# Fitting a nanobody to the PRC barrel of RimM

This site combines hydrophobic side chains on β-strands with polar backbone groups and nearby glutamates. A binder faces the problem of covering the oily surface without leaving buried polar groups short of hydrogen bonds. The target is the PRC barrel domain of ribosome maturation factor RimM from Nitrobacter hamburgensis. All structures and binding effects here are computed predictions, not measurements.

Target sequence: EGEFYHADLIGLAAVDVAGKPLGTVAAIHNFGAGDIIEIAPAHGPTLMLPFTDAVVPTVDIAGGRVVIEMPGEI

Starting nanobody: QLQLVESGGGLVQAGGSMRLSCAASGSISYYLYGWHRQAPGKQRELVAAILMDLTEYDDSVKGRFTISRDNTKNTVYLQMNSLKVEDTAVYYCARFESILKPYAYWGQGTQVTVSS

Co-folded model of the target and the binder:
């Protein structure tokens, strides 16, 4: 079953599709018609991304990570 | 250090339109931006917010205001149509530092005055 609670994602490592570390999941919030995932990197400003299957294709709670496909600038 | 400069405010008659701009000194991608307003004697309130293609609006402005952005110009916009006297306020651009925390970066504000 692919269901999970947002609280289960807080503190997981965030990596890009190549496995490069991006930071740690700091928060997930409802925003308008969708949700936002907040990633806190080790250095620099916090990133906020749409929490969608396209941006977060993999949620691996047992493995302690989420995979982020960074959207392009538009 | 991030700087935000609002422009485009002024005097407009009720029913009119106005577009506000918020020029950022750096990239606006991957950050949540909002327009807030503060009328005399009222608390500052969120009017609209944008992250990439996601937008959110206060109920009082839905259908009249549109938030948008241009990443190539590092600028966030607020298009205000069908303006009402109740929209009179100082409008502030802000970047969220985190959704769980107050905004960390505010512009200086631009006055919008709607006359009947």
């Amino acid at each position: 079953e692919g269901e999970f609670y947002h609280a289960d994602l807080i503190g997981l490592a965030a990596v890009d599709v190549a496995g490069k570390p991006l930071g740690t999941v700091a928060a997930i919030h409802n925003f308008g018609a969708g949700d936002i995932i907040e990633i806190a990197p080790a250095h620099g400003p916090t990133l906020m991304l749409p929490f969608t299957d396209a941006v977060v294709p993999t949620v691996d709670i047992a493995g302690g990570r989420v995979v982020i496909e960074m959207p392009g600038e538009i | 250090q991030l700087q935000l400069v609002e422009s485009g405010g002024g005097l407009v008659q009720a029913g009119g339109s106005m577009r506000l701009s918020c020029a950022a000194s750096g990239s606006i991608s991957y950050y949540l931006y909002g327009w807030h307003r503060q009328a005399p004697g009222k608390q500052r309130e969120l009017v609209a917010a944008i992250l990439m293609d996601l937008t959110e609006y206060d109920d009082s402005v839905k259908g009249r205001f549109t938030i948008s952005r241009d990443n190539t110009k590092n600028t966030v916009y607020l298009q205000m149509n069908s303006l009402k006297v109740e929209d009179t306020a100082v409008y502030y651009c802000a970047r969220f530092e985190s959704i769980l925390k107050p905004y960390a970066y505010w512009g200086q504000g631009t006055q919008v005055t709607v006359s009947s």

Numbering is sequential along each chain, with no antibody scheme, and residues are the binder's unless marked as the target's. Initially, Y30 in CDR1 pairs its backbone with that of target M48, CDR2 covers target F31, I36 and P50, and CDR3 reaches target H29 and E38.

## S27G

The binder with S27G is predicted to be a hit comparable to the starting design. In CDR1, S27 only grazes target E73, and glycine makes no lasting contact, so the hydroxyl seems to contribute little. The starting design stays.

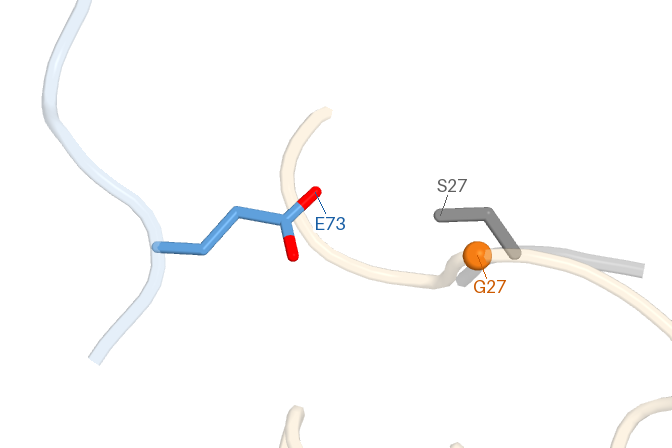
S27G near target E73, with the old side chain gray, the new one orange and target residues blue. The close-ups each come from a single predicted structure, whose polar contacts are dashed; some don't hold up in repeat predictions, and the text doesn't count them.

## S29Q, M52F and F96K

Against RimM, the S29Q, M52F and F96K mutant is a better predicted binder than the starting design. In CDR1, S29 rests against target E73, whereas Q29 hydrogen-bonds to the backbone of target P71 and G72. In CDR2, F52 keeps methionine's contacts with target P50 and P71 and adds target L49. Position 96 in CDR3 only brushes target M48 either way.

Y30 loses its backbone pairing, and L51 its contact with target L49. No single substitution can take the credit, and all three carry forward.

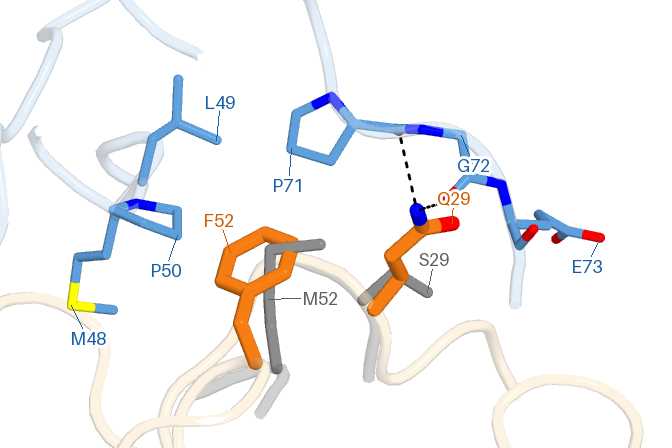
M52F and S29Q beside target L49, P50, P71, G72 and E73.

## F52K, E56D and L100Y

In this binder, F52K, E56D and L100Y sharply reduce predicted binding. Beforehand, F52 covers target L49, P50 and P71, E56 in CDR2 hydrogen-bonds to the backbone of target G32, and L100 in CDR3 touches target H29. The mutant cannot be placed reliably. A charge on an oily patch, a shorter acid or a bulkier ring could each be responsible, and none is kept.

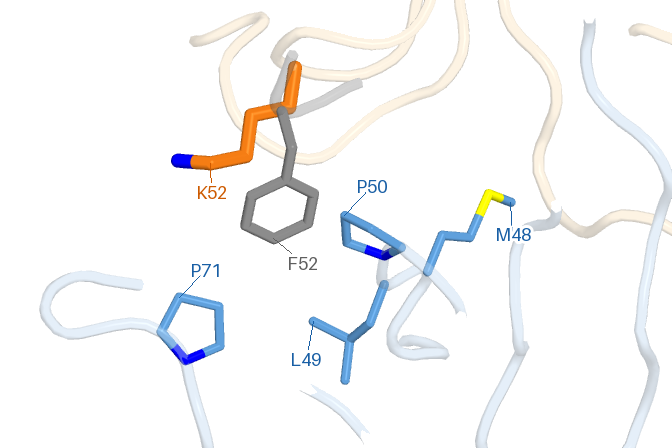
F52K with target M48, L49, P50 and P71.

## Q29S, S98G and I99P

Q29S, S98G and I99P together are a probable impairment to predicted binding. S29 bonds to the backbone of target E73 in place of P71 and G72. In CDR3, G98 lacks the hydroxyl that bonds to target E38, while P99 keeps isoleucine's packing but has no backbone NH to offer that glutamate. Bonds from E56 to target G32 and E97 to target T46 also disappear. These losses plausibly explain the result, and the set is dropped.

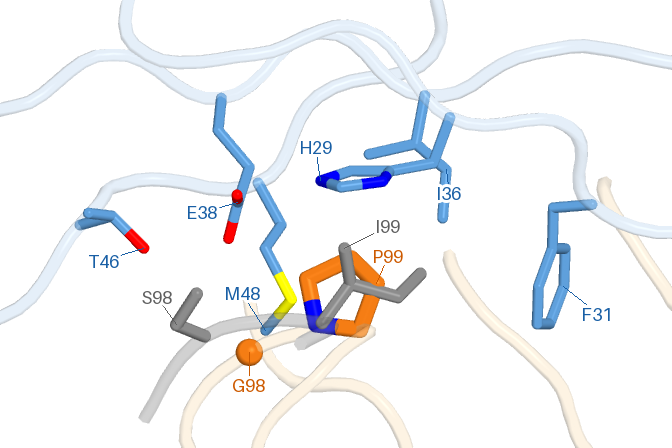
I99P and S98G among target H29, I36, E38 and M48.

## T55S

With T55S, the binder is expected to be about as strong a hit as the best design so far. Both residues at this CDR2 position merely skim target F31 and G32, so threonine's methyl group appears dispensable. T55 stays.

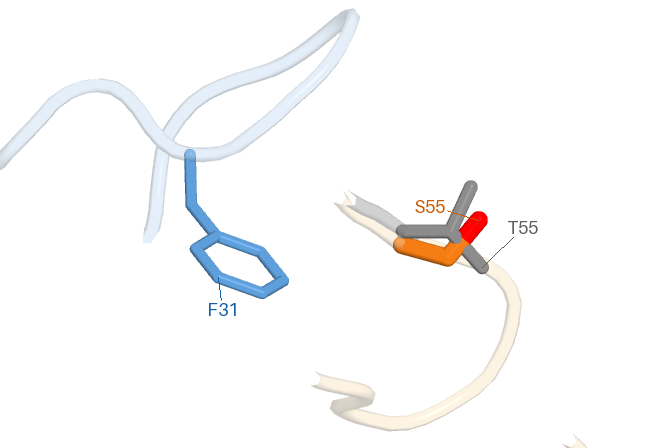
T55S near target F31.

## F52V

The F52V mutant is modelled as about as good a binder as the best design so far. Valine still meets target P50 and P71 but gives up target L49, which L51 picks up. E56 loses its bond to target G32. A smaller hydrophobic residue apparently suffices, perhaps because its neighbor compensates. F52 is retained.

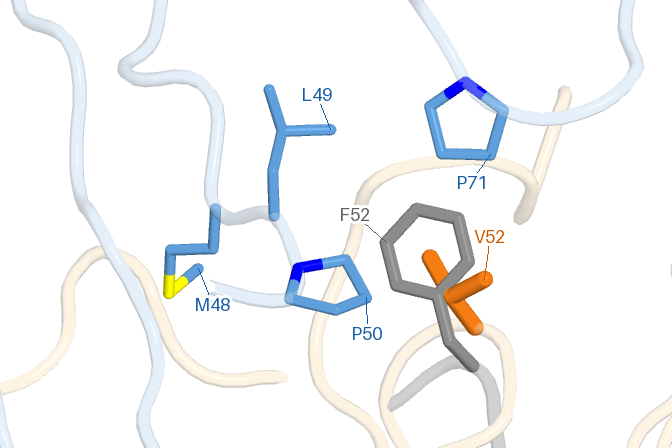
F52V against target L49, P50 and P71.

## S98Y

In this binder, S98Y boosts predicted binding. Serine's hydrogen bond to target E38 gives way to tyrosine lying against target T46. Y30 regains its backbone pairing with target M48, while L32 loses contact with that methionine. The ring's broad surface and the restored pairing may outweigh a polar bond for which water competes. S98Y carries forward.

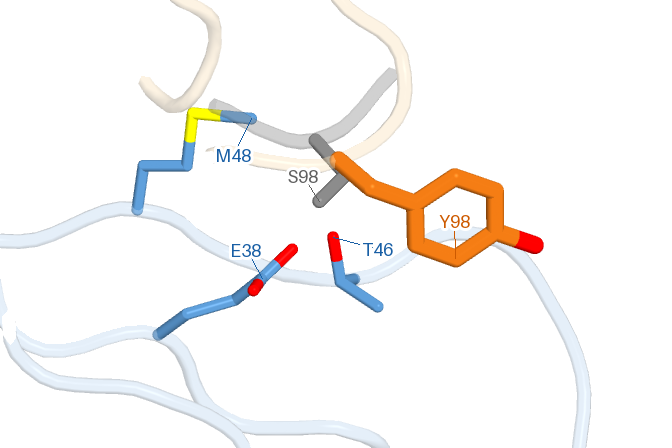
S98Y with target E38, T46 and M48.

## Y31S, A49Y and L51Y

For Y31S, A49Y and L51Y, the prediction is a severe impairment. In the best design so far, Y31 in CDR1 touches target P45, while in CDR2 A49 meets target F31 and L51 meets target I36 and M48. No dependable binding arrangement emerges for the mutant. The new tyrosines may overcrowd the hydrophobic center, but the three effects cannot be separated. All are discarded.

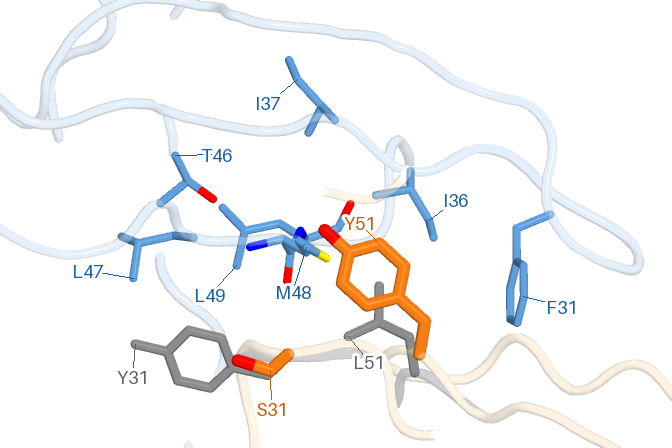
L51Y and Y31S laid onto the earlier design's pose, near target F31, I36, T46 and M48.

## I99K

The binder with I99K is a weaker predicted hit than the best design so far. Isoleucine nestles against target H29, E38 and M48, and its backbone bonds to that glutamate. Lysine hardly reaches target E38, and L100 loses target H29, although CDR1 gains contacts. A nearby opposite charge does not guarantee a salt bridge, and branched hydrophobic packing seems more useful here. I99 stays.

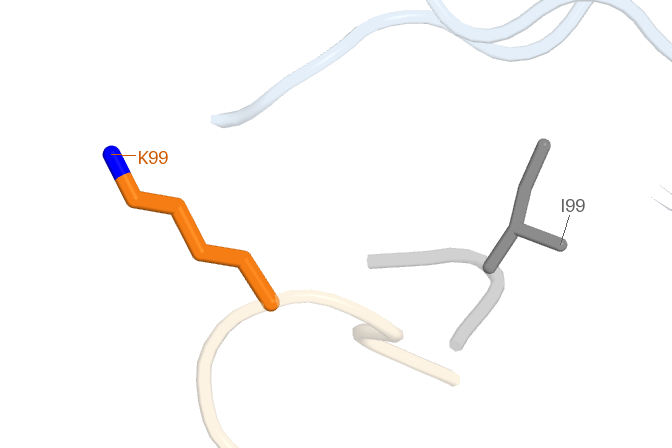
I99K, with the old binder laid onto the new pose.

## L54I

Against RimM, the L54I mutant is computed to be a worse binder than the best design so far. This CDR2 residue keeps target F31 but trades target G34 for P50. L100 gains target A27, and Q29 loses its bond to target G72. Branching nearer the backbone may fit less well, though the contacts do not clearly explain the loss. L54 stays.

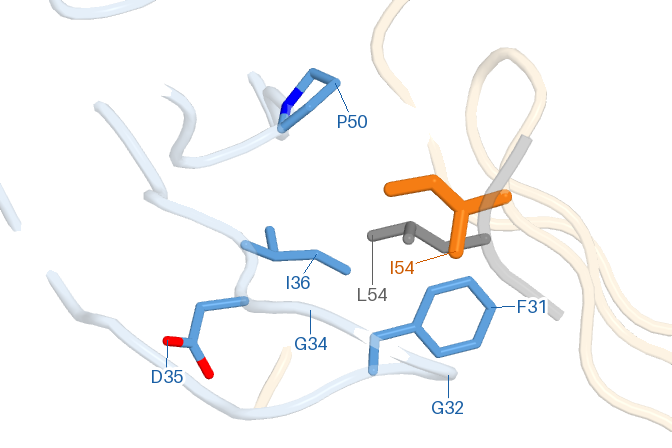
L54I among target F31, G34 and P50.

## L32T

Here L32T greatly reduces predicted binding. L32 in CDR1 leans on the ring of target F31, and the mutant has no trustworthy placement. Threonine is shorter and more polar, so it probably covers that ring poorly. The substitution is dropped.

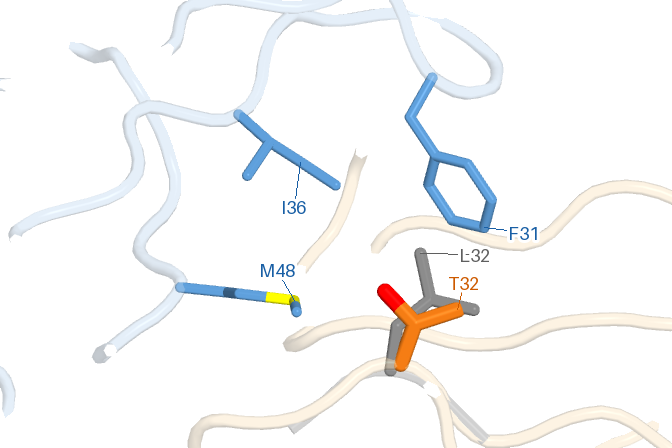
L32T laid onto the earlier design's pose, beside target F31, I36 and M48.

## L32F

L32F on this target is a probable large impairment to modelled binding. Phenylalanine keeps target F31 and adds target I36 and M48, and L54 and Y98 also gain contacts. However, Y30 loses target L47 and L49 along with its backbone pairing to target M48. The larger ring may pry Y30 away, buying local contact at a neighbor's expense. L32 stays.

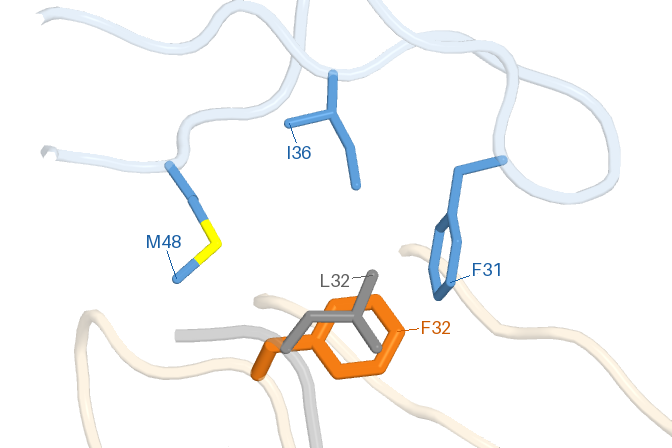
L32F against target F31, I36 and M48.

## Y30G, I50T and F52M

The binder with Y30G, I50T and F52M is predicted to be a far weaker hit than the best design so far. Beforehand, Y30 covers target L47, L49 and M70, I50 in CDR2 scarcely meets target F31, and F52 covers target L49, P50 and P71. The mutant's position on the target is unresolved. Replacing a broad ring with flexible glycine is a plausible cause, though it is not isolated here. None is kept.

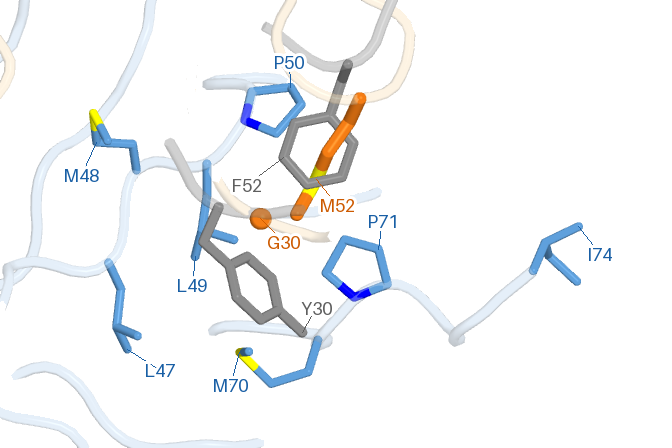
F52M and Y30G with target L47, L49, P50, M70 and P71.

## Q29N

The Q29N mutant is expected to bind about as well as the best design so far. Glutamine bonds to the backbone of target G72 and touches target E73, whereas the shorter asparagine only brushes target I74. Meanwhile L51 gains target L49 and L54 gains target P50. Glutamine's contacts thus seem minor or easily offset. Q29 remains.

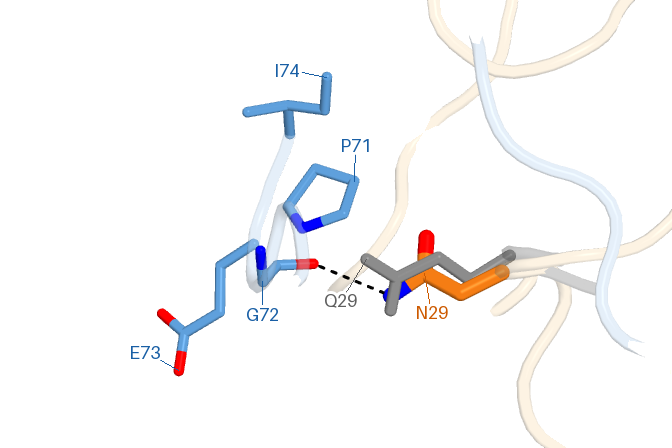
Q29N beside target P71, G72, E73 and I74.

## Y31V

In this binder, Y31V greatly boosts predicted binding. Tyrosine rests on target P45, while valine only grazes target M48. Elsewhere, L51 gains target L49, L54 gains target P50 and L100 gains target A27, while Q29 loses its bond to target G72 and I99 loses target M48.

Valine may let the loops settle more favorably. Similar CDR2 gains accompany Q29N without benefit, however, so contacts alone do not explain the size of the effect. Y31V carries forward.

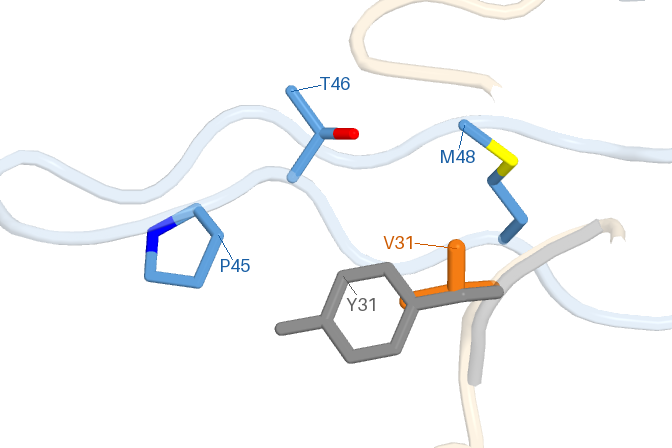
Y31V near target P45, T46 and M48.

## L51Q

For L51Q, the modelled outcome is a severe impairment. Leucine sits among target I36, M48 and L49, and the mutant finds no convincing docked arrangement. Burying an amide among these nonpolar side chains would likely strip away its water without supplying new hydrogen bonds. L51 stays.

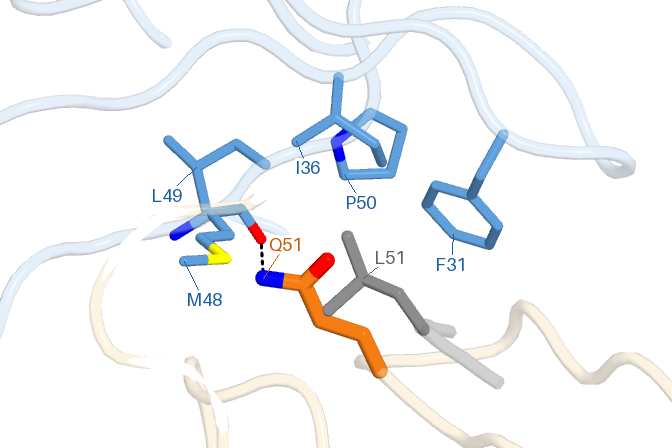
L51Q among target F31, I36, M48 and L49.

## I99W

With I99W, the binder is a much weaker predicted hit than the best design so far. Tryptophan keeps target H29, I36 and the backbone bond to target E38, but exchanges packing against that glutamate for target F31 and M48. Q29, Y30 and L51 gain contacts, yet L51 loses target L49, L54 loses target P50 and L100 loses target A27. The bulky indole may unseat its neighbors. I99 stays.

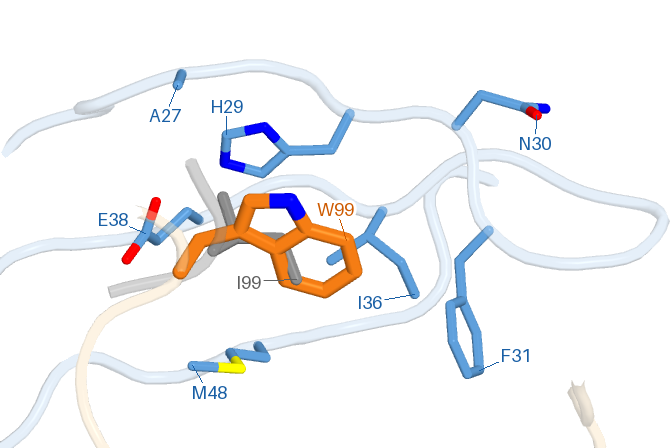
I99W with target H29, F31, I36, E38 and M48.

## Y30L

Against RimM, the Y30L mutant is predicted to be a far worse binder than the best design so far. Tyrosine spans target L47, L49 and M70 while pairing with the backbone of target M48. The mutant cannot be positioned with confidence. Hydrophobicity alone seems insufficient, and the flat ring's reach probably matters. Y30 stays.

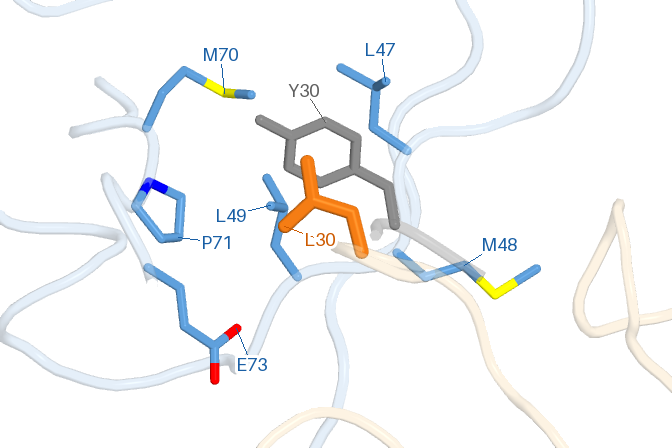
Y30L beside target L47, M48, L49 and M70.

## The resulting design

The best design overall carries S29Q, Y31V, M52F, F96K and S98Y. It is predicted to bind far better than the start, with a confidently modelled interface.

Final sequence: QLQLVESGGGLVQAGGSMRLSCAASGSIQYVLYGWHRQAPGKQRELVAAILFDLTEYDDSVKGRFTISRDNTKNTVYLQMNSLKVEDTAVYYCARKEYILKPYAYWGQGTQVTVSS

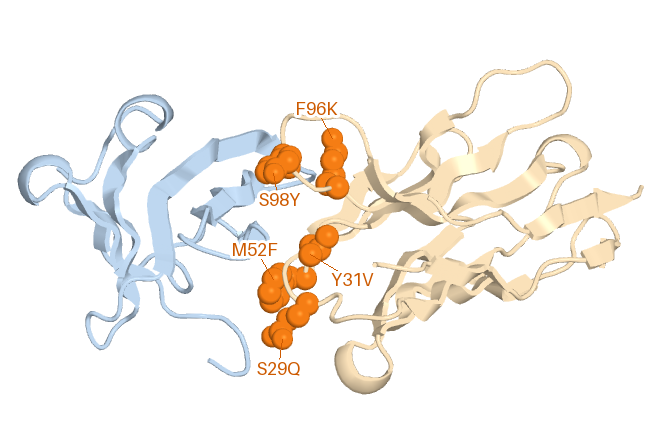
The final complex, with the target pale blue, the binder pale orange and side chains that differ from the start as orange spheres.

## What this target wants

The predictions favor a closely fitted hydrophobic center. Aromatic Y30 covers target L47, L49 and M70. Leucines at 32 and 54 meet target F31, L51 lies among target I36, M48 and L49, and branched I99 sits against target H29 and I36. Backbone hydrogen bonds from Y30 to target M48 and from I99 to target E38 accompany this packing.

Around that center, the predictions prefer valine to tyrosine at 31, and tyrosine to serine at 98, beside target T46. Position 52 accepts phenylalanine or valine, and positions 27, 29 and 55 tolerate the small changes tried singly.

They disfavor polar or charged side chains at 32, 51 and 99, large rings at 32 and 99, loss of the ring at 30, and even isoleucine at 54. At these central positions, predicted binding depends on size and shape as well as hydrophobicity.